Interface edits in a minibinder against alcohol dehydrogenase

Target, alcohol dehydrogenase (possibly a single domain): MRDRLCSKVACAREAVTTLTFDYGDQMAALGPLGGGNDPHAHDLCAIHTDRLSVPKGWVVVRHETLRV

Starting binder, 84 residues: GRLRFTLDVTVKNGRVTVRPVSEDPSLTVTPHVFDDGDDDSYPVLFEIRDKNGKTYYLSLIVVKNSRQIIRAEADDDNRGIVLN

Computed backbone of the complex, before any changes:
């Protein structure tokens, strides 16, 4: 496991999701952390994942992780 | 063909404004803000359209109350990668 931080400025929280986009479907996906090599994706902590809003015409798909 | 582009991005008072900075003024750029209520930055998707109607995308987390000159190049899927 790599220690990855939320991409938001001044956030020191551990990232729990990766934000990606499907431009053809105007969809933002919040899913499990990716491999960390995608320059087009953004890692977010739980708080910023929960707060994310999408602009008009877009949809968000949230992949819930299992709680342990 | 790959597109290189430069964006002049201003974030002020909760608004993102952007214009292309190039010798080819035919590029148009539309910002799409994914506001999460955070005080310091926004995820923003920039939609860039060239003179031929082809669309490119660049996603960034931009800093509030800042101005940034961003150089990027579109990859094979018309997605921008920052060059700095």
């Amino acid at each position: 496991m790599r220690d990855r931080l939320c991409s938001k400025v001044a956030c020191a929280r551990e990232a729990v999701t990766t934000l990606t986009f499907d431009y053809g479907d105007q969809m933002a996906a919040l899913g499990p952390l990716g491999g960390g090599n995608d320059p087009h994706a953004h890692d977010l902590c739980a708080i910023h994942t929960d707060r994310l809003s999408v602009p008009k015409g877009w949809v968000v798909v949230r992949h819930e992780t299992l709680r342990v | 063909g790959r597109l290189r582009f430069t964006l002049d991005v201003t974030v002020k008072n909760g608004r993102v404004t952007v214009r292309p900075v190039s010798e080819d003024p035919s590029l148009t750029v539309t910002p799409h803000v994914f506001d999460d209520g955070d005080d310091d930055s926004y995820p923003v998707l920039f939609e860039i359209r060239d003179k031929n109607g082809k669309t490119y995308y660049l996603s960034l987390i931009v800093v509030k109350n800042s101005r940034q000159i961003i150089r990027a190049e579109a990859d094979d899927d018309n997605r921008g990668i920052v060059l700095n």

The target site included hydrophobic residues (Phe21, Tyr23, Val54, Pro55, Trp58), a loop running from Ser7 to Ala10, a helix bearing His48 and Arg51, and a stretch from Pro39 to His42. The binder met it with strands 3 to 7 and an acidic loop. All structures were computed, and the outcomes were predictions drawn from them rather than measurements. Edited positions below are the binder's, and the residues they contacted are the target's.

Trial 1. Binding was evaluated for F34E+I81E, which was predicted to hurt it greatly relative to the starting design. Binder Phe34 had rested against target Phe21, Val54, Pro55 and Trp58, and Ile81 against Pro39 and His40. The variant could not be placed reliably. Burying a carboxylate among hydrophobic residues was probably costly, although the edits were not separated.

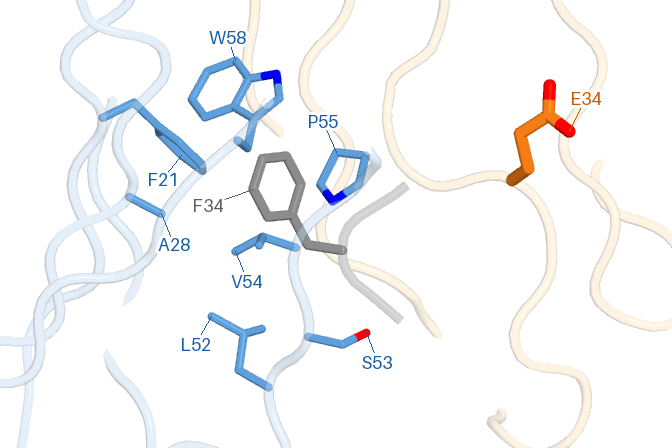
F34E laid onto the earlier pose near target Phe21, Val54, Pro55 and Trp58, with the old side chain gray, the new orange and target residues blue. Only one of the repeated predictions is pictured each time, with dashes for its possible hydrogen bonds; the description keeps to bonds found in a majority of the models.

Trial 2. With H32L+V33M, predicted binding was essentially unaffected, and the starting design remained the running best. Binder position 32 traded contact with target Pro55 for Trp58, while position 33 still only grazed Pro55. A new contact between binder Val63 and target Val9 brought no evident net gain.

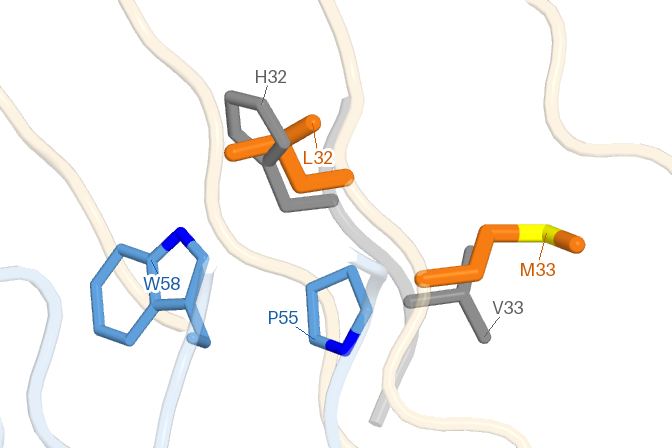
H32L+V33M beside target Pro55 and Trp58.

Trial 3. The S41D+S59P variant was predicted to bind more tightly than the running best and replaced it. Binder Asp41 kept serine's hydrogen bonds to target Lys8 and Val9 and added a salt bridge to Lys8. Pro59 gave up hydrogen bonds to His40 and His42 but lay against Phe21 and His40. Either charge pairing or nonpolar packing could explain the gain.

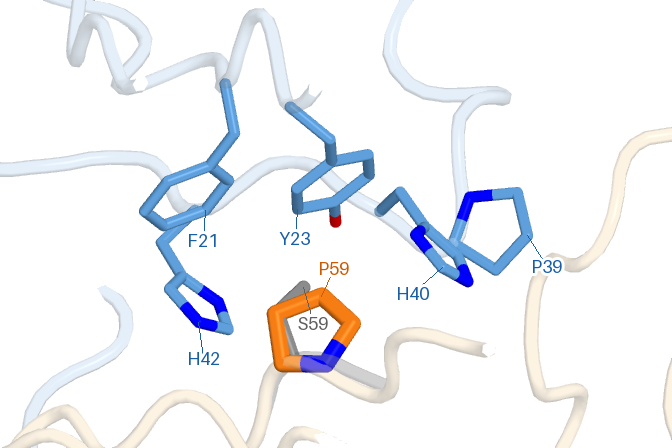
S59P among target Phe21, His40 and His42.

Trial 4. In models of the complex, D38V+G80Y bound far less favorably than the running best. Binder Asp38 had touched target Lys8 and hydrogen-bonded to His48, while the Gly80 backbone had bonded to His40. No dependable arrangement emerged. Valine cannot make that side-chain bond, and tyrosine may have crowded His40.

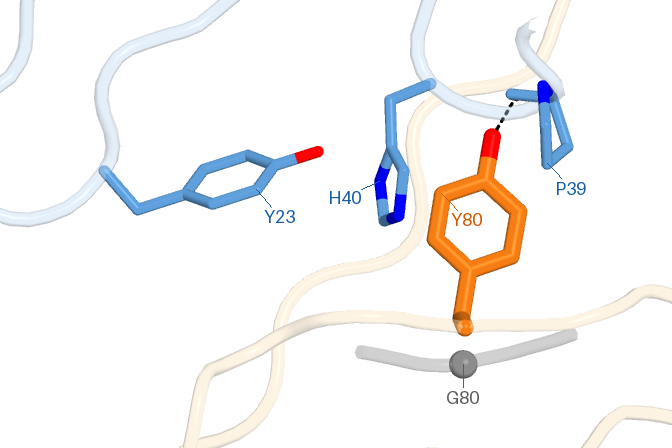
G80Y near target Tyr23, Pro39 and His40.

Trial 5. Predicted binding with L60T+G80I worsened, and the binder's placement became uncertain. Leu60 had only brushed target His42, so threonine may have acted through the binder's own fold. Branched isoleucine could also have disturbed the backbone bond from position 80 to His40.

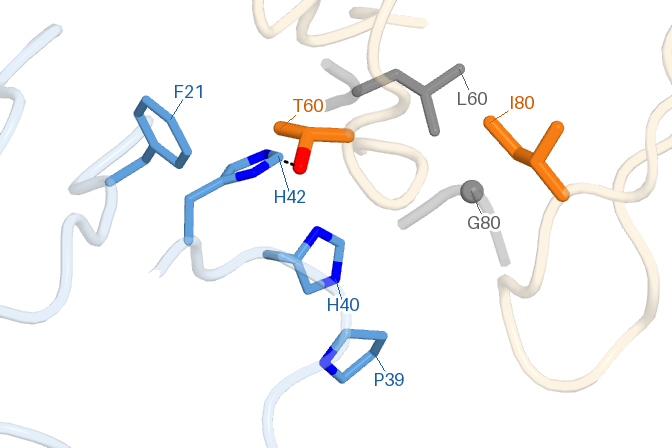
L60T+G80I near target Phe21, His40 and His42.

Trial 6. Variant F34Y+I61P had much lower predicted affinity than the running best and no trustworthy pose. Tyrosine added a hydroxyl where binder Phe34 had occupied the hydrophobic patch. Proline replaced Ile61, which had contacted target Ser7 and His42, and may have distorted strand 5.

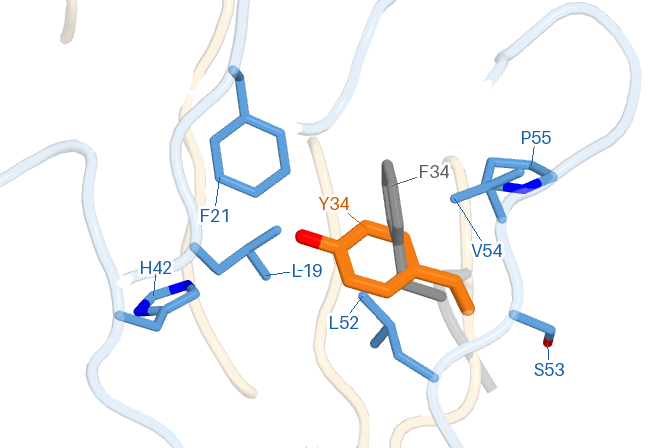
F34Y laid onto the earlier pose near target Leu19, Phe21, His42 and Pro55.

Trial 7. Binding was evaluated for P43I+N78G, which was predicted to help, and both edits were carried forward. Binder Pro43 had scarcely reached target Lys8 and Leu52, whereas Ile43 packed against Lys8, Leu19 and Leu44. Isoleucine suits a strand and plausibly filled this space better. Position 78 made no lasting contact in either form, though an indirect contribution remained possible.

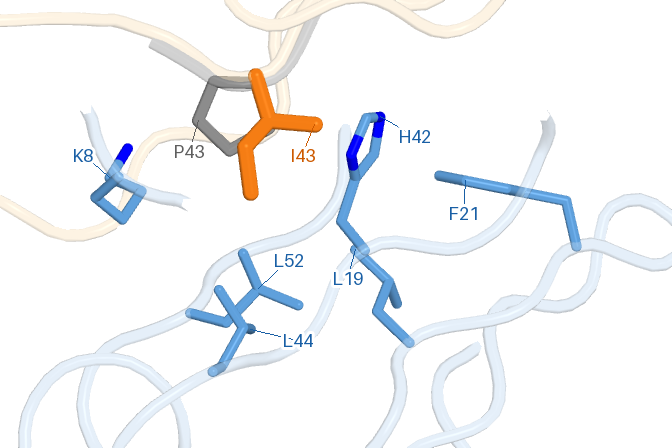
P43I among target Lys8, Leu19 and Leu44.

Trial 8. With F34E+D41H, predicted binding suffered severely, and the complex could not be modelled with confidence. The edits removed both the aromatic ring facing target Phe21 and Trp58 and an acid paired with Lys8. The result echoed trial 1, again without isolating F34E.

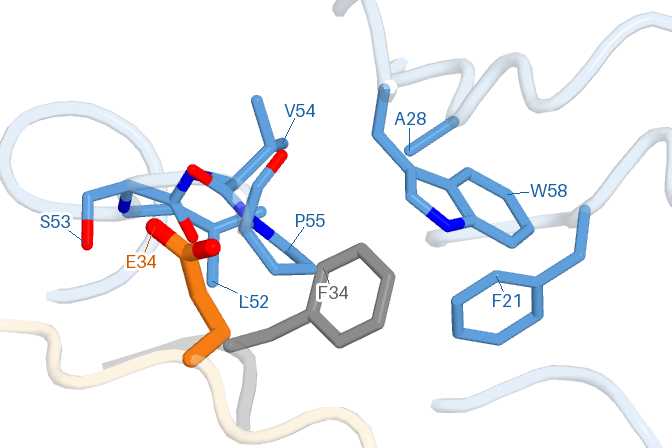
F34E laid onto the earlier pose beside target Phe21, Pro55 and Trp58.

Trial 9. The D36N+D41E variant was predicted to bind less tightly than the running best. Both binder aspartates had formed salt bridges with target Lys8. Asn36 now only skimmed Arg51 and Ser53, while Glu41 kept its packing on Lys8 and Val9 but made no bridge. Retaining the charge at position 41 thus did not ensure pairing.

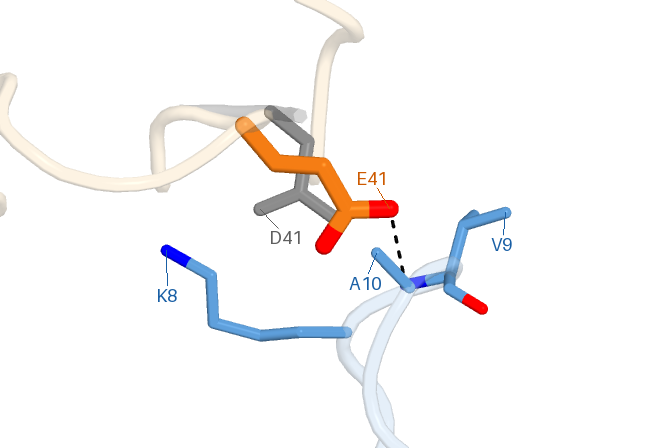
D41E beside target Lys8, Val9 and Ala10.

Trial 10. In the modelled complex, T10I+H32K bound more favorably and became the running best. Binder Lys32 settled against target Pro55, which histidine had only grazed in the preceding model. Position 10 stayed off the interface, where isoleucine might have supported strand 1. These small contact changes did not clearly explain the gain.

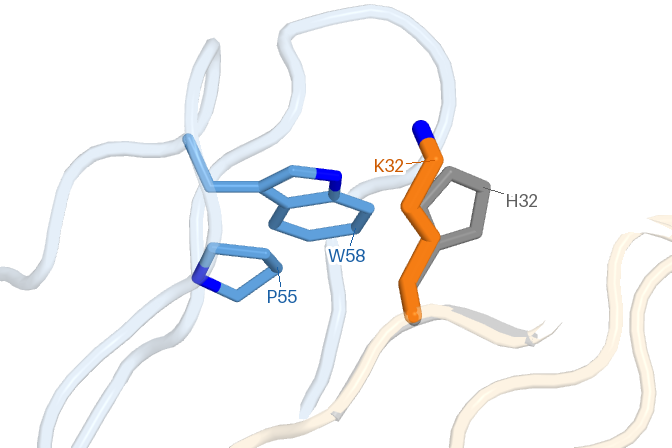
H32K near target Pro55 and Trp58.

Trial 11. Computed binding with D36N+V63R worsened. Binder Asn36 stayed against target Lys8, His48 and Leu52, but a hydrogen bond replaced the salt bridge to Lys8. Arg63, like valine before it, hardly reached Val9. Together with trial 9, this suggested that the charge at position 36 mattered.

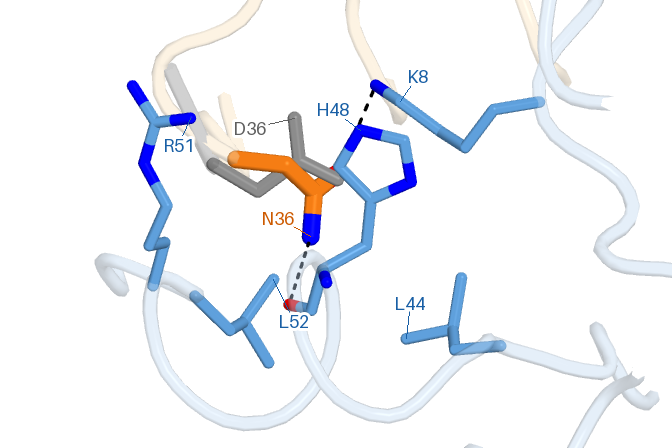
D36N among target Lys8, His48 and Leu52.

Trial 12. Variant P25K+Y42R+G80A had higher predicted affinity than the running best, and all three edits were kept. Binder Ala80 preserved the backbone bond to target His40, and neighboring binder Arg79 regained contact with Tyr23. Lys25 and Arg42 had no persistent target partners. A methyl group evidently fitted at position 80, but the source of the gain was unclear.

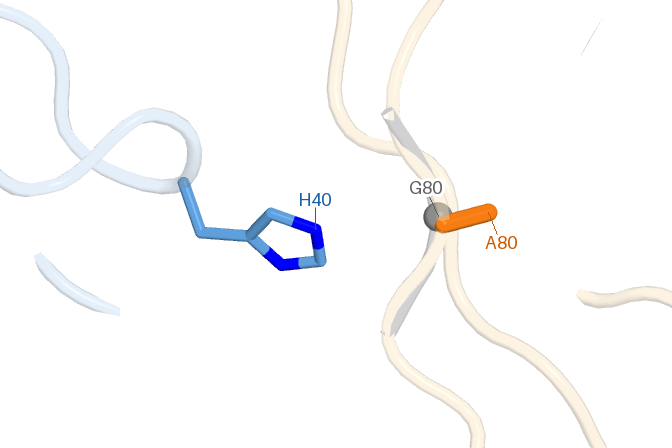
G80A beside target His40.

Trial 13. Binding was evaluated for Y57V+I61Q, which was predicted to hurt it. Binder Val57 still touched target Tyr23, though with a smaller side chain. Gln61 gained a hydrogen bond to the Ser7 backbone but lost isoleucine's contact with His42. The added bond apparently did not repay the reduced packing.

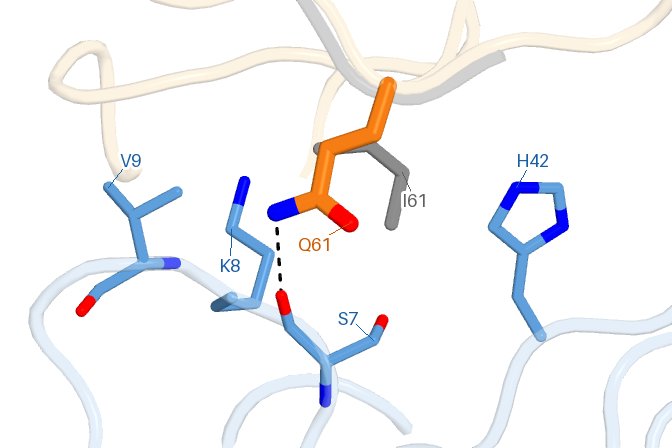
I61Q near target Ser7 and His42.

Trial 14. With I43W+A80D, predicted binding suffered greatly. Binder Trp43 left target Lys8 for Ser7, Leu19, His42 and Leu44, while binder Asp36 and Ile61 lost some packing. Asp80 lost the backbone bond to His40. Crowding by tryptophan, a poor fit of aspartate, or both may have outweighed the new contacts.

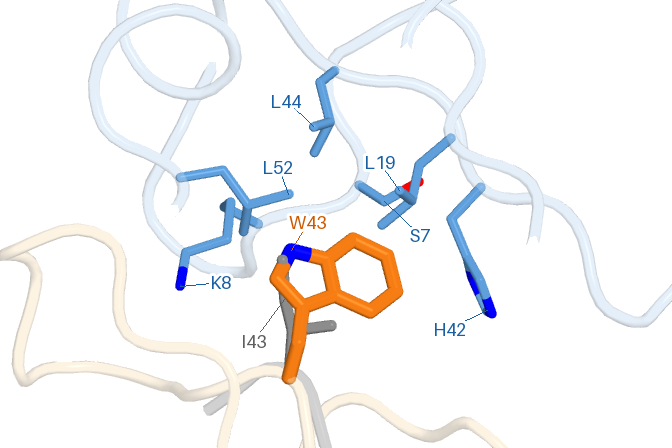
I43W among target Ser7, Leu19, His42 and Leu44.

Trial 15. The F34Y+I43S variant was predicted to bind far less tightly than the running best. Binder Tyr34 hydrogen-bonded to target His42 and Ser53 but abandoned Val54 and Trp58. Ser43 replaced packing on Lys8 with a hydrogen bond, and a Lys8 salt bridge passed from binder Asp36 to Asp35. The new polar contacts seemed poor substitutes for the original hydrophobic fit.

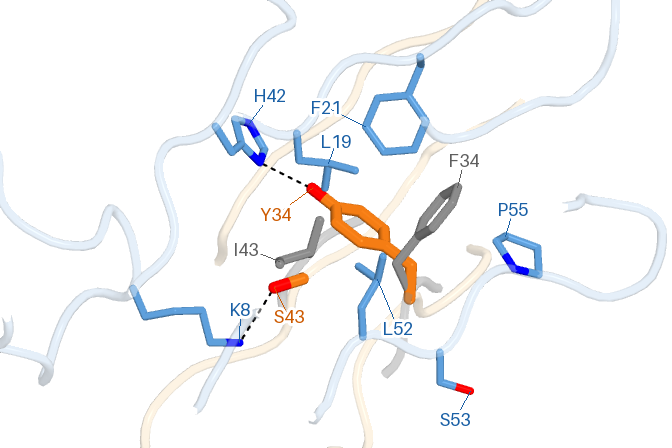
F34Y+I43S near target Lys8, Phe21, His42 and Pro55.

Trial 16. In models of the complex, D38Y+D41Y bound far less favorably than the running best. Binder Tyr38 moved from target Lys8 and His48 to Arg51. Tyr41 hydrogen-bonded to His48 but could not form a salt bridge with Lys8, and binder Asp36 switched its bridge to Arg51. Dismantling the acidic cluster around Lys8 was the likely cost.

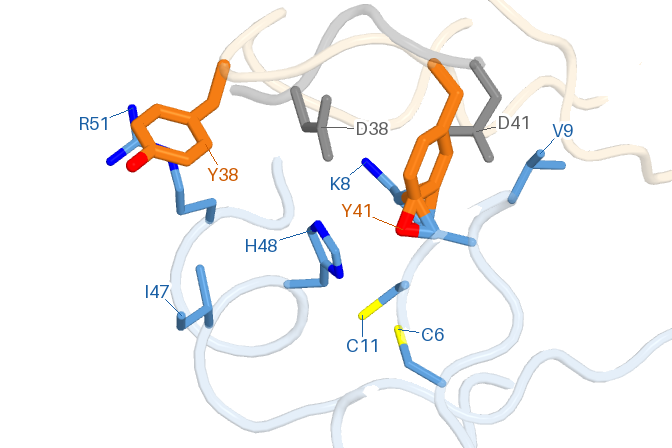
D38Y+D41Y near target Lys8, His48 and Arg51.

Trial 17. Predicted binding with K32H+D36A+I61V worsened sharply. Binder His32 and Val61 kept their predecessors' partners, whereas Ala36 lost the salt bridge to target Lys8 and the packing on Lys8, His48 and Leu52. Binder Asp41 lost its bridge too. The contacts pointed to D36A, though it was not tested alone.

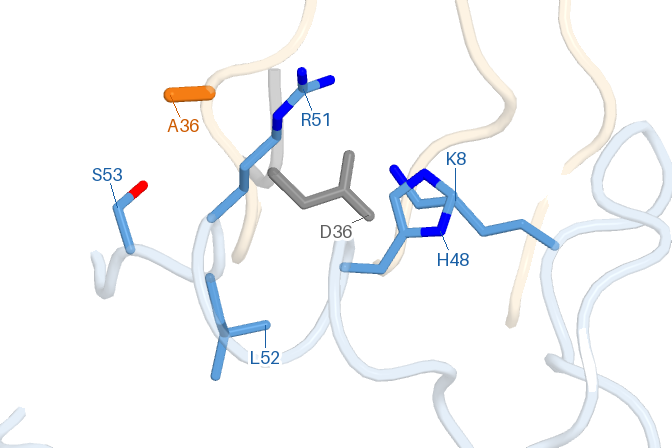
D36A near target Lys8, His48, Arg51 and Leu52.

Trial 18. Variant V33I+F34N had far lower predicted affinity than the running best. Binder Ile33 remained peripheral. Asn34 touched target Pro55 and bonded to the Val54 backbone but lost Phe21 and Trp58. The binder shifted, and its Asp35 lost its bonds to Ser53, suggesting that the phenyl ring had helped hold the pose.

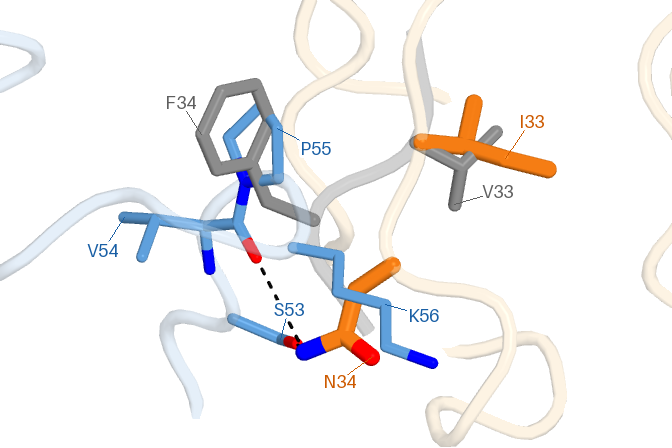
V33I+F34N near target Ser53, Val54, Pro55 and Lys56, with the old binder laid onto the new pose.

Trial 19. Binding was evaluated for D41S+I43P, a return to two starting residues, which was predicted to hurt it. Binder Ser41 kept the hydrogen bonds but lost the salt bridge to target Lys8, while Pro43 still touched that lysine. Binder Asp36 also lost its bridge, and new ones from Asp35 and Asp39 apparently did not compensate.

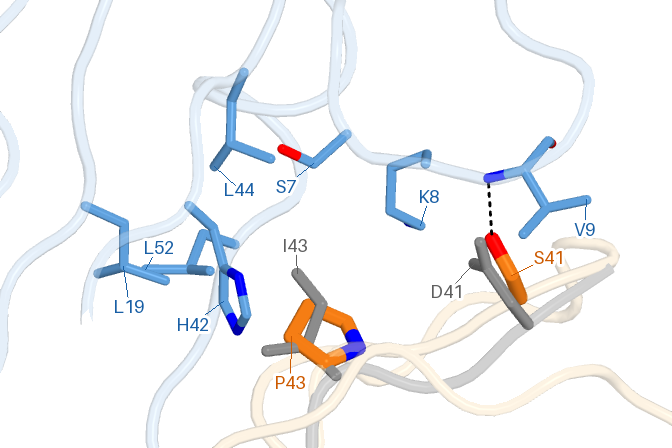
D41S+I43P near target Lys8, Val9, Leu19 and Leu44.

The overall best design came from trial 12 and was predicted to bind far better than the start. It carried T10I+P25K+H32K+S41D+Y42R+P43I+S59P+N78G+G80A, and its interface was modelled with confidence.

Final binder: GRLRFTLDVIVKNGRVTVRPVSEDKSLTVTPKVFDDGDDDDRIVLFEIRDKNGKTYYLPLIVVKNSRQIIRAEADDDGRAIVLN

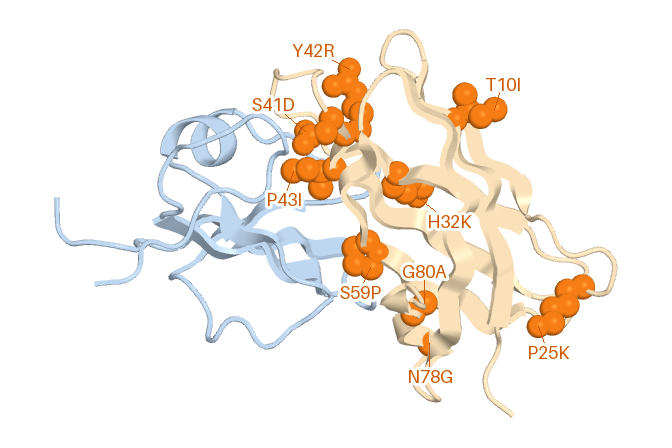
The whole final complex, with the target pale blue, the binder pale orange and side chains that differ from the start as orange spheres.

Because edits came in groups, preferences at single positions remained inferences. The predictions favored two main anchors. One was binder Phe34, a nonpolar aromatic ring against target Phe21, Val54, Pro55 and Trp58, next to the backbone bonds from binder Asp35 to target Ser53. The other was a cluster of short acidic side chains at binder positions 36, 38 and 41 around target Lys8 and His48, with Asp36 and Asp41 forming the salt bridges.

Around these anchors, the predictions favored medium-sized hydrophobic residues at binder positions 43 and 61, Tyr57 against target Tyr23, Pro59 against target Phe21 and His40, and a small residue at position 80 whose backbone could reach His40. They disfavored variants with polar or charged groups at position 34, even tyrosine's hydroxyl, replacement of the clustered aspartates, tryptophan or serine at 43, or the residues larger than alanine tried at 80. Extra hydrogen bonds repeatedly failed to rescue variants that had disturbed either anchor.